# Nanobody mutations against a bacterial ABM domain-containing protein

Target sequence: MAVCTIFDMPGVSQAQYEAVCRDLNHGKLLTSLSDWPGGGILSHTSGPTPTGWRVIDVWESEEDFRRFGEMLGPLMQKHGFPNIQPQVFPVHNLVNRGVGQTR

Starting nanobody, numbered sequentially along the chain: DVQLQESGGGLVQAGGSLRLSCAASGSRARFHSSGWWRQAPGKEREFVARIRRDRNTLLADSVKGRFTISIDSAENTLALQMNRLKPEDTAVYYCFAFDSGFYWGQGTQVTVSS

Modelled complex:
């Protein structure tokens, strides 16, 4: 079952976010879903908030998220993130701007 | 809030053994995954070992055969048994846990003298 995860990270900067991305992708930022190690990510959105940084991801399964989390946690610690408790909830409906026909 | 506290570090001669423990404060269910990282001065942090809720384990190649990771679900504690220690194992050892949240401790120093 697909899940959505929301990281609301007070005090986290764009530079810290990008440092984690580079560690995940061999020095490069994450710009394609295939850049995520382990696979299973369906959507990634990140950006600044008034208090820090927010990431919203959709995963094919909670197991895919958990596998990624094992890699992500140590990298967040490395780059000075606080302890983080993301919201995790099942996806009922996911609608993207589709190319489903012909572009 | 869940807090992690490492213990069991110290100074030991090469060839010796240490057992690290990591206790979680709070009445939380077992974590999906928990484990250990280490960092020596001037070096990058390095994965050591992790154990999943189903008791599946993974150890770094550099410690296989020497280190054992385990969890006592009754005590909600994580342990790392470190045998045949080498000077190269000298580092601060951090315990690590996650379920829906991500948690890590302050670290415990392990020093292996030659």
């Amino acid at each position: 079952m697909a899940v959505c995860t929301i990281f609301d990270m007070p005090g986290v900067s764009q530079a810290q976010y990008e440092a984690v991305c580079r560690d995940l992708n061999h020095g490069k930022l994450l710009t394609s879903l295939s850049d995520w190690p382990g696979g299973g990510i369906l959507s990634h959105t990140s950006g600044p908030t008034p208090t820090g940084w927010r990431v919203i991801d959709v995963w094919e399964s909670e197991e895919d998220f958990r596998r990624f989390g094992e890699m992500l946690g140590p990298l967040m610690q490395k780059h000075g993130f606080p302890n983080i408790q993301p919201q995790v909830f099942p996806v009922h409906n996911l609608v993207n701007r589709g190319v489903g026909q012909t572009r | 809030d869940v807090q992690l506290q490492e213990s069991g570090g110290g100074l030991v001669q090469a060839g010796g053994s240490l057992r690290l423990s990591c206790a979680a404060s709070g009445s939380r269910a077992r974590f999906h995954s928990s484990g250990w990282w280490r960092q020596a001065p001037g070096k990058e942090r390095e994965f050591v070992a992790r154990i999943r809720r189903d008791r599946n384990t993974l150890l770094a190649d550099s410690v296989k055969g020497r280190f054992t990771i385990s969890i006592d679900s009754a005590e909600n504690t994580l342990a790392l048994q470190m045998n045949r220690l080498k000077p190269e194992d000298t580092a601060v050892y951090y315990c690590f846990a996650f379920d829906s949240g991500f948690y890590w401790g302050q670290g415990t120093q392990v020093t292996v003298s030659s």

Nothing here comes from an experiment: the structures and all changes in binding are a model's predictions.

## Arg50Asn

Arg50, in the nanobody's CDR2, forms a salt bridge with Glu70 on a target helix. With asparagine there, the design is less likely to bind, by the model, and has no reliable pose. Asparagine is neutral and much shorter, so it probably cannot replace the ion pair. The starting nanobody remains the parent sequence.

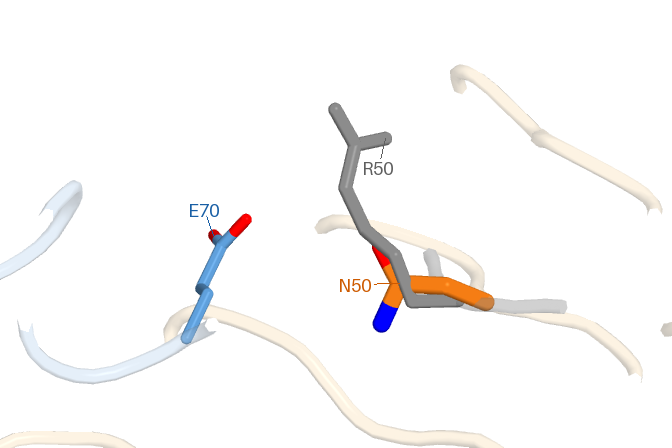
Arg50Asn beside Glu70, with the old side chain in gray, the new one in orange and the target in blue. The close-ups each come from a single predicted structure, whose polar contacts are dashed; only those that persist from model to model count as bonds in the text.

## Ser33Lys, Arg52Tyr, Phe96Ser, Phe102Val

Ser33 in CDR1 hydrogen-bonds to target Glu70, and Arg52 in CDR2 pairs with the same carboxylate. In CDR3, Phe96 rests on target Gly73 and Pro74. Phe102 covers a largely nonpolar target patch that includes Phe7, Leu72 and Met76, while its backbone hydrogen-bonds to that of target Ile84.

Together, the mutations are predicted to diminish binding sharply, and no dependable complex emerges. Losing a salt bridge and two aromatic rings could explain this, though their effects cannot be separated.

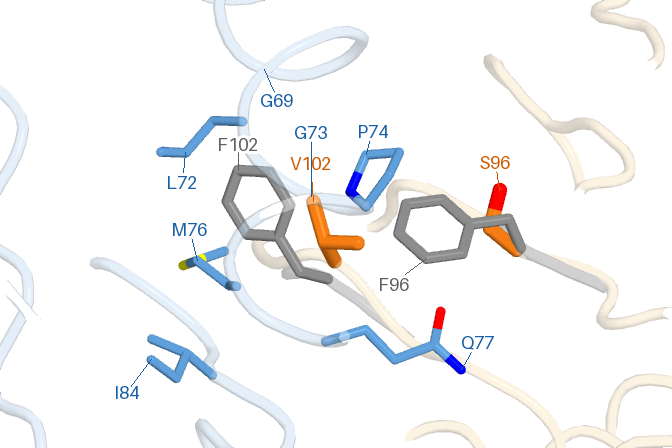
Phe102Val and Phe96Ser overlaid on the parent pose, near target Leu72, Gly73, Pro74 and Met76.

## His32Phe

His32 in CDR1 lies against target Arg66. Phenylalanine here is predicted to boost binding, and this design becomes the parent sequence.

The new ring touches both Arg66 and Glu70 of the target, while the nanobody's Phe102 loses contact with target Phe65. A larger, less polar ring probably covers the aliphatic stems of those charged side chains better.

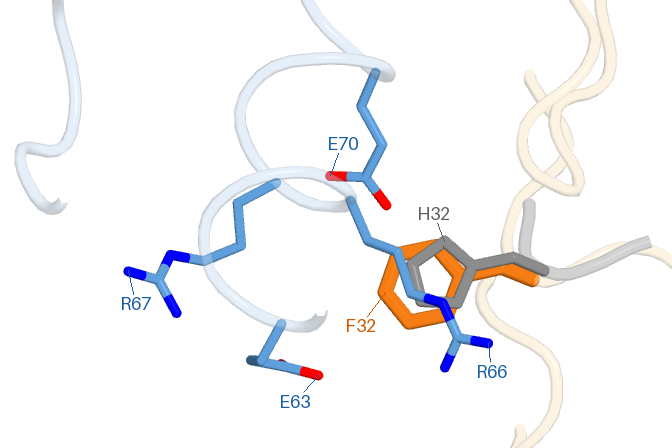
His32Phe among target Glu63, Arg66, Arg67 and Glu70.

## Ser33Asp, Arg50Tyr, Phe98Leu, Ser100Gly

Ser33 and Arg50 both engage target Glu70. In CDR3, Phe98 sits against target Phe65, Arg66 and Gly69, and Ser100 grazes target Phe65, Pro86 and Val88.

By the model, this design is far less likely to bind, and its placement is uncertain. Removing a positive charge beside Glu70 while adding a negative one is a plausible cause, but the CDR3 mutations may contribute.

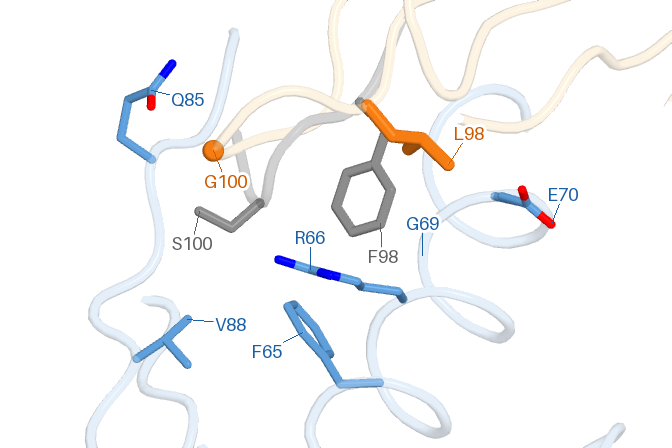
Phe98Leu and Ser100Gly overlaid on the parent pose, near target Phe65, Arg66, Gly69 and Val88.

## Arg50Lys

This mutation keeps the positive charge with which Arg50 meets target Glu70. The model predicts greatly diminished binding and cannot settle on a pose.

Charge alone seems insufficient. Both lysine and asparagine lack arginine's reach and its flat guanidinium group, which can grip a carboxylate through paired hydrogen bonds. The contacts do not explain why lysine fares worse than asparagine.

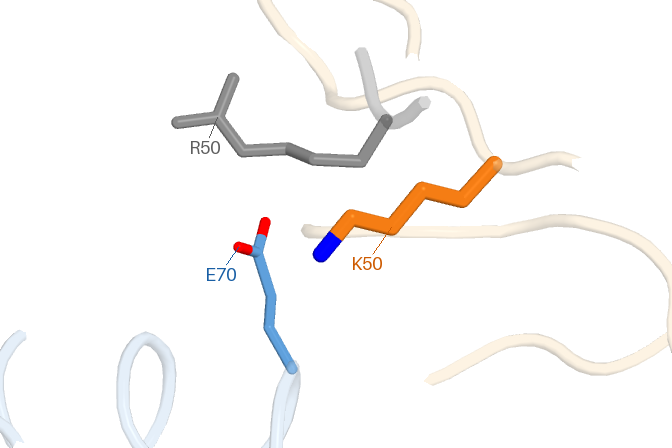
Arg50Lys next to target Glu70.

## Ser33Asn, Arg52Gly, Phe102Trp, Tyr103Phe

Ser33 and Arg52 hold target Glu70, Phe102 occupies the nonpolar patch, and Tyr103 in CDR3 hydrogen-bonds to target Gln85. The combination is much less likely to bind, according to the model, which finds no convincing arrangement.

Glycine removes a salt bridge, Phe103 lacks tyrosine's hydroxyl, and tryptophan may be too large for the patch. Any of these could matter.

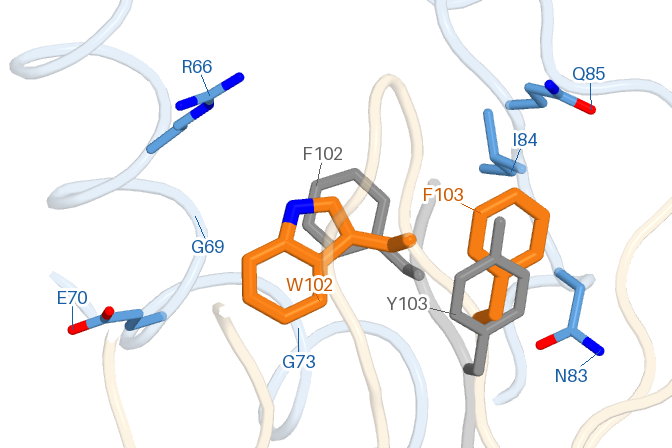
Phe102Trp and Tyr103Phe near target Gly69, Gly73, Ile84 and Gln85.

## Phe32Leu

The parent's Phe32 leans on target Arg66 and Glu70. Swapping it for leucine is predicted to diminish binding severely, leaving no trustworthy pose.

Since histidine and phenylalanine both support a modelled complex, the position probably needs a flat ring more than simple hydrophobicity. An aromatic face can lie along an arginine in a way branched leucine cannot.

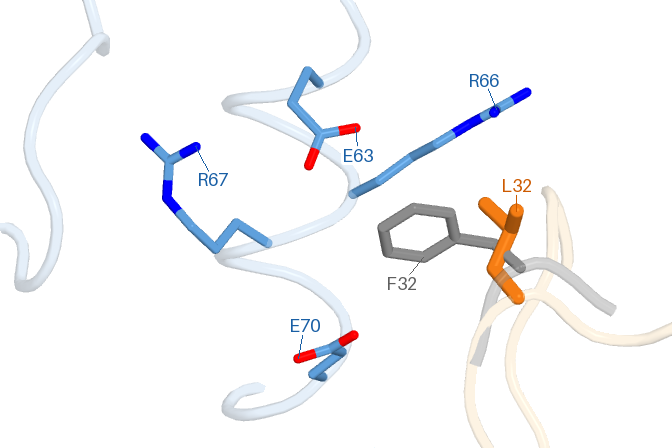
Phe32Leu facing target Glu63, Arg66, Arg67 and Glu70.

## Ser33Gly, Ser100Gly, Gly101Glu, Phe102Asn

Besides Ser33's hydrogen bond to target Glu70, these mutations affect a stretch of CDR3. Ser100 and Gly101 skim the target around Pro86, and Phe102 fills the nonpolar patch.

The model rates this design far less likely to bind and cannot place it with confidence. A polar amide seems poorly suited to target Phe7, Leu72 and Met76, although Asn102 is not the only suspect.

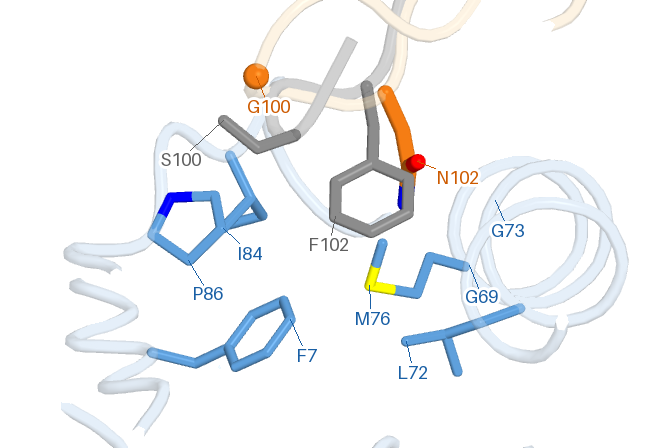
Phe102Asn and Ser100Gly overlaid on the parent pose, near target Phe7, Leu72, Met76 and Pro86.

## Ser33Asn, Arg52Phe, Phe96Trp, Phe102Asp

Ser33 and Arg52 contact target Glu70, Phe96 touches target Pro74, and Phe102 sits by target Leu72 and Met76. Predicted binding is heavily diminished, with no clear pose.

Burying aspartate on a nonpolar surface would be costly, and Phe52 cannot form a salt bridge. Both are reasonable explanations, and neither is isolated.

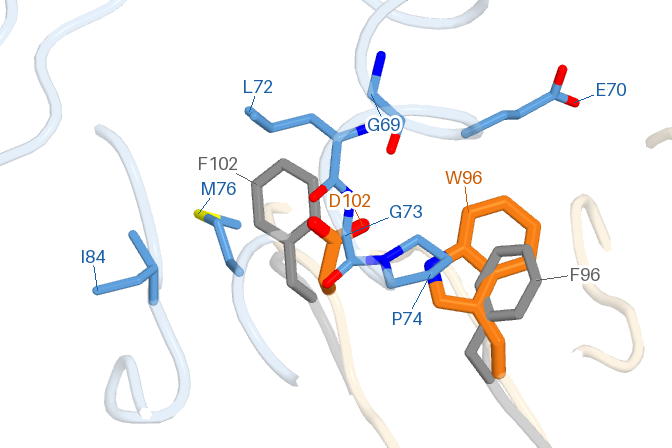
Phe102Asp and Phe96Trp overlaid on the parent pose, near target Leu72, Gly73, Pro74 and Met76.

## Ser33Tyr

Ser33 lies against target Glu70 and hydrogen-bonds to it. Tyrosine makes the nanobody much less likely to bind, by the model, and the pose becomes unreliable.

Tyrosine also has a hydroxyl, but carries it much farther from the backbone. The ring probably crowds a spot that serine fits closely.

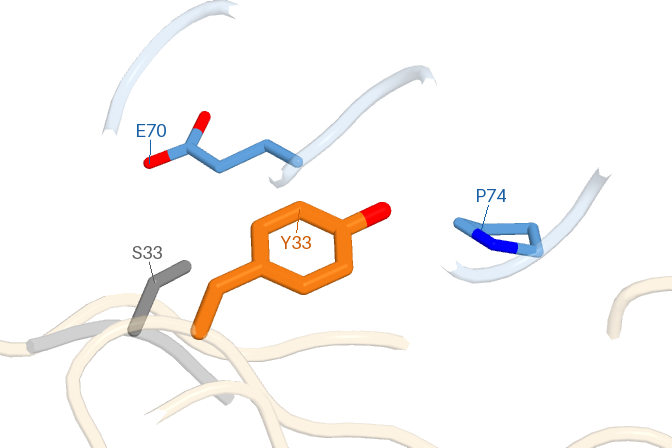
Ser33Tyr near target Glu70 and Pro74.

## Gly101Glu

Gly101 makes only glancing contact with the target loop of Ile84, Gln85 and Pro86. Glutamate is predicted to diminish binding.

The pose shifts, and Glu101 only brushes target Gln85. The nanobody gains contacts, including a salt bridge from Arg53 to target Glu63. However, its Glu44 loses a salt bridge to target Lys78, Arg45 loses a hydrogen bond to target Gln77, and Phe96 leaves target Pro74. Accommodating the charged side chain seems to pull the nanobody off that end of the helix.

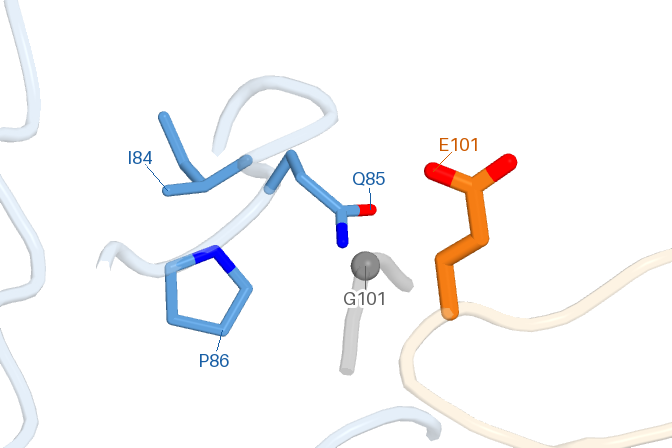
Gly101Glu beside target Ile84, Gln85 and Pro86.

## Arg52Lys, Phe96Trp, Phe98His, Gly101Phe

Arg52 pairs with target Glu70, Phe96 meets target Pro74, Phe98 covers target Phe65, Arg66 and Gly69, and Gly101 borders the target loop. A steep drop in binding is predicted, and no credible complex forms.

Added bulk at 96 and 101 may prevent a close approach, or lysine may grip Glu70 poorly. The design cannot distinguish these possibilities.

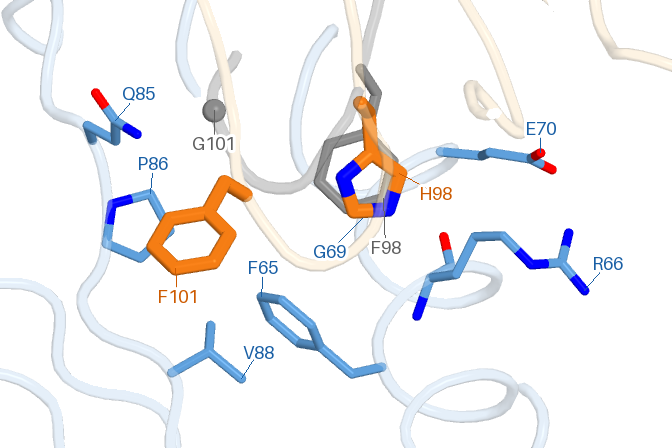
Phe98His and Gly101Phe near target Phe65, Arg66, Gln85 and Pro86.

## Ser100Gly

Ser100 lightly touches target Phe65, Pro86 and Val88. With this mutation alone, the nanobody is less likely to bind, by the model.

Gly100 still skims Phe65 and Pro86 but no longer reaches Val88, while the nanobody's Arg45 gains packing against target Gln77. So small a contact change explains little, and a more flexible CDR3 may be part of the cost.

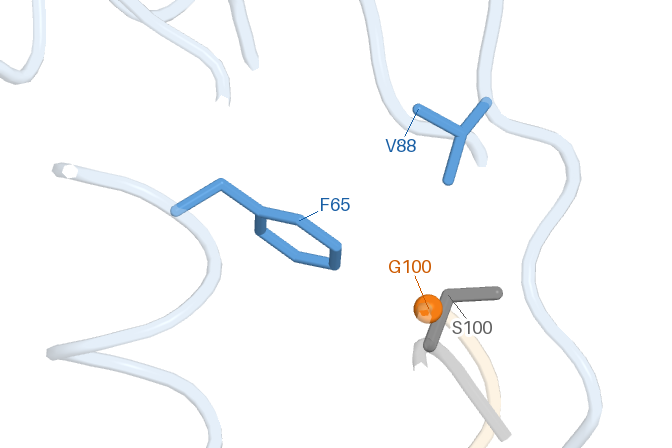
Ser100Gly near target Phe65 and Val88.

## Ser33Asp

Here the serine that hydrogen-bonds to target Glu70 becomes aspartate, with nothing else changed. The mutation is predicted to diminish binding drastically, and the model offers no firm pose.

Two neighboring carboxylates would repel each other. Taken with the tyrosine result, this suggests that position 33 needs a small, neutral hydrogen-bond donor.

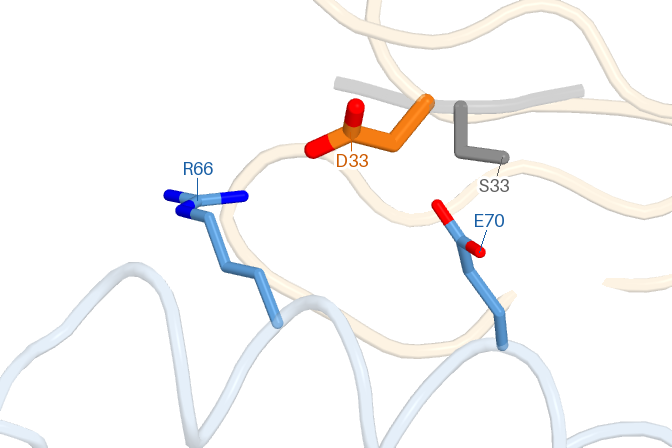
Ser33Asp near target Arg66 and Glu70.

## Gly101Asp

Gly101 sits at the edge of the target's Ile84 to Pro86 loop. With aspartate, the design is far less likely to bind, by the model, and lacks a reliable placement.

That loop offers no positive side chain to either acid. Aspartate may fare worse than glutamate because it holds its charge nearer the backbone, with less freedom to reach solvent.

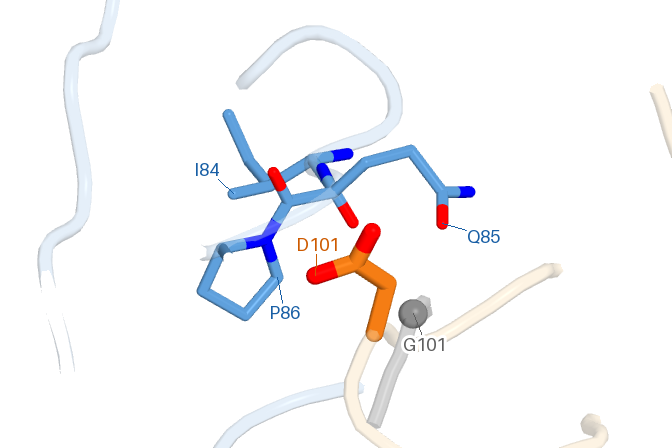
Gly101Asp overlaid on the parent pose, beside target Ile84, Gln85 and Pro86.

## Arg30Pro, Phe98Asn, Ser100Asn, Gly101Ala

Arg30 in CDR1 has no lasting contact with the target. Phe98 lies on target Phe65, Arg66 and Gly69, while Ser100 and Gly101 touch the surface only lightly. This set is predicted to boost binding greatly, and all four mutations enter the parent sequence.

Asn98 hydrogen-bonds to the backbone of target Arg66 and keeps contact with Gly69. Asn100 hydrogen-bonds to target Glu62 and Arg66 and nestles against Phe65 and Val88. Ala101 rests on target Gln85, and Pro30 still makes no steady contact.

The unchanged Asp99 now forms a salt bridge with target Arg66. Phe32 trades target Glu70 for Glu63, Arg45 packs against target Gln77, and Phe102 loses target Pro86.

The likely gain is a polar network around Arg66, well suited to amides that both donate and accept hydrogen bonds. Proline might also stiffen CDR1, but no single mutation can take the credit.

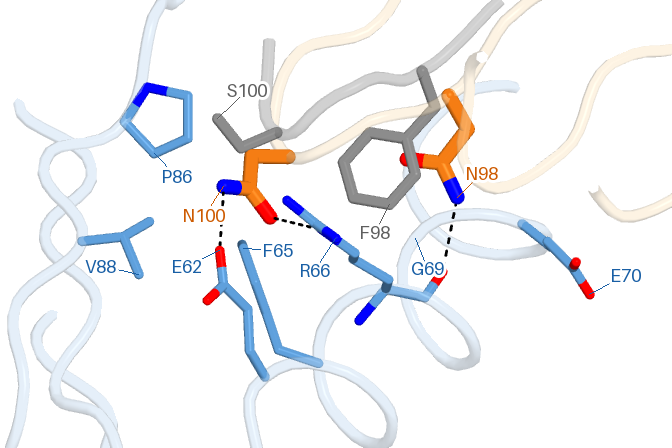
Ser100Asn and Phe98Asn among target Glu62, Phe65, Arg66, Gly69 and Val88.

## Ala101Phe

In the new parent sequence, Ala101 contacts target Gln85. Phenylalanine strongly diminishes predicted binding, and the pose is no longer dependable.

Glycine and alanine are accommodated here, whereas glutamate, aspartate and phenylalanine each do worse than their parent. Limited room beside the target loop would account for all three.

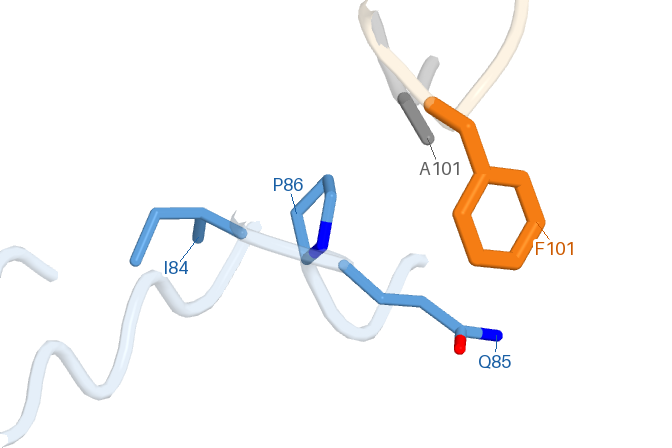
Ala101Phe beside target Ile84, Gln85 and Pro86.

## Ser33Ile, Arg52Asp, Asp99Tyr, Asn100Ser

Ser33 and Arg52 engage target Glu70, with Arg52 also touching target Arg67. Asp99 pairs with target Arg66, and Asn100 links it to target Glu62. The model finds this design much less likely to bind and gives no assured pose.

The mutations probably disrupt both polar networks at once, putting a like charge beside Glu70 and removing Arg66's acidic partner.

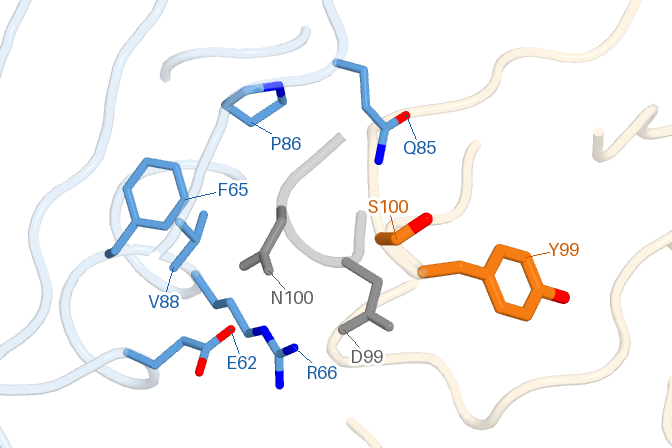
Asn100Ser and Asp99Tyr overlaid on the parent pose, near target Glu62, Phe65 and Arg66.

## Phe32Tyr, Ser33Arg, Phe96Val, Ala101Leu

Phe32 rests on target Glu63, Arg66 and Arg67, and Ser33 bonds to target Glu70. Phe96 covers target Gly73 and Pro74, while Ala101 meets target Gln85. These mutations are predicted to diminish binding substantially, with the placement left unresolved.

Larger residues at 33 and 101 are plausible causes, given the earlier single mutations. Tyr32 and Val96 cannot be judged separately.

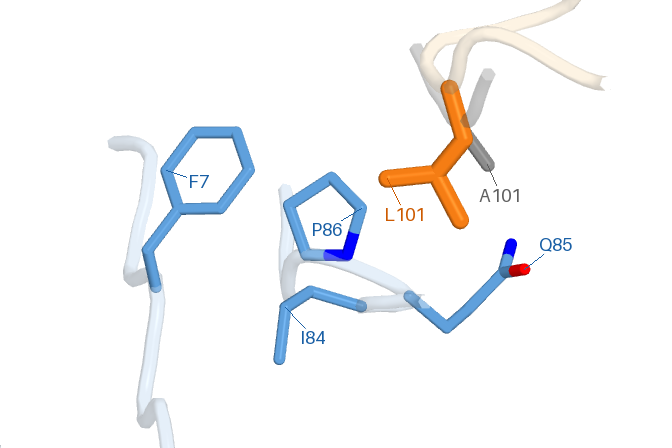
Ala101Leu overlaid on the parent pose, near target Phe7, Ile84, Gln85 and Pro86.

## What the predictions favor for this target

The best design carries Arg30Pro, His32Phe, Phe98Asn, Ser100Asn and Gly101Ala. It has a confidently modelled interface and is far more likely to bind than the starting nanobody, by the model.

Final sequence: DVQLQESGGGLVQAGGSLRLSCAASGSRAPFFSSGWWRQAPGKEREFVARIRRDRNTLLADSVKGRFTISIDSAENTLALQMNRLKPEDTAVYYCFANDNAFYWGQGTQVTVSS

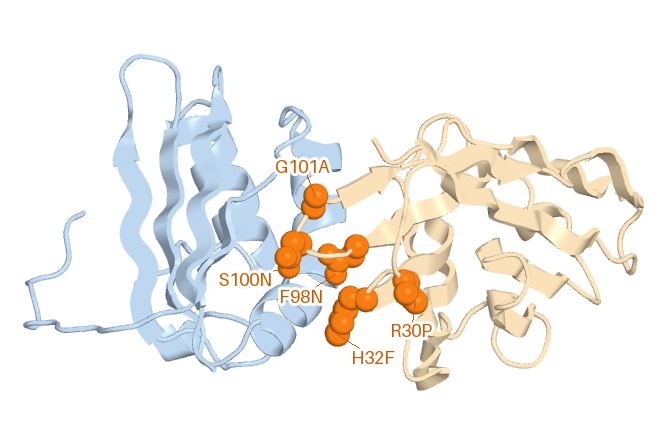
The final complex, with the target in pale blue, the nanobody in pale orange and the mutated side chains as orange spheres.

Around target Glu70, the predictions favor a small hydroxyl at nanobody position 33 and arginines at 50 and 52. The evidence is firmest for Ser33 and Arg50, which were mutated individually. Around target Arg66, they favor phenylalanine at 32 and the polar trio Asn98, Asp99 and Asn100, whose support comes from combined mutations.

The target's nonpolar surface appears to suit aromatic residues, with Phe102 over Phe7, Leu72 and Met76, and Phe96 over Gly73 and Pro74, though neither was changed alone. The nanobody framework completes the interface: Trp37 and Trp104 meet target Pro74, Arg45 meets target Gln77, and Glu44 pairs with target Lys78.

The predictions argue against bulk or negative charge at nanobody positions 33 and 101, leucine at 32, glycine at 100, and replacing Arg50, even with lysine.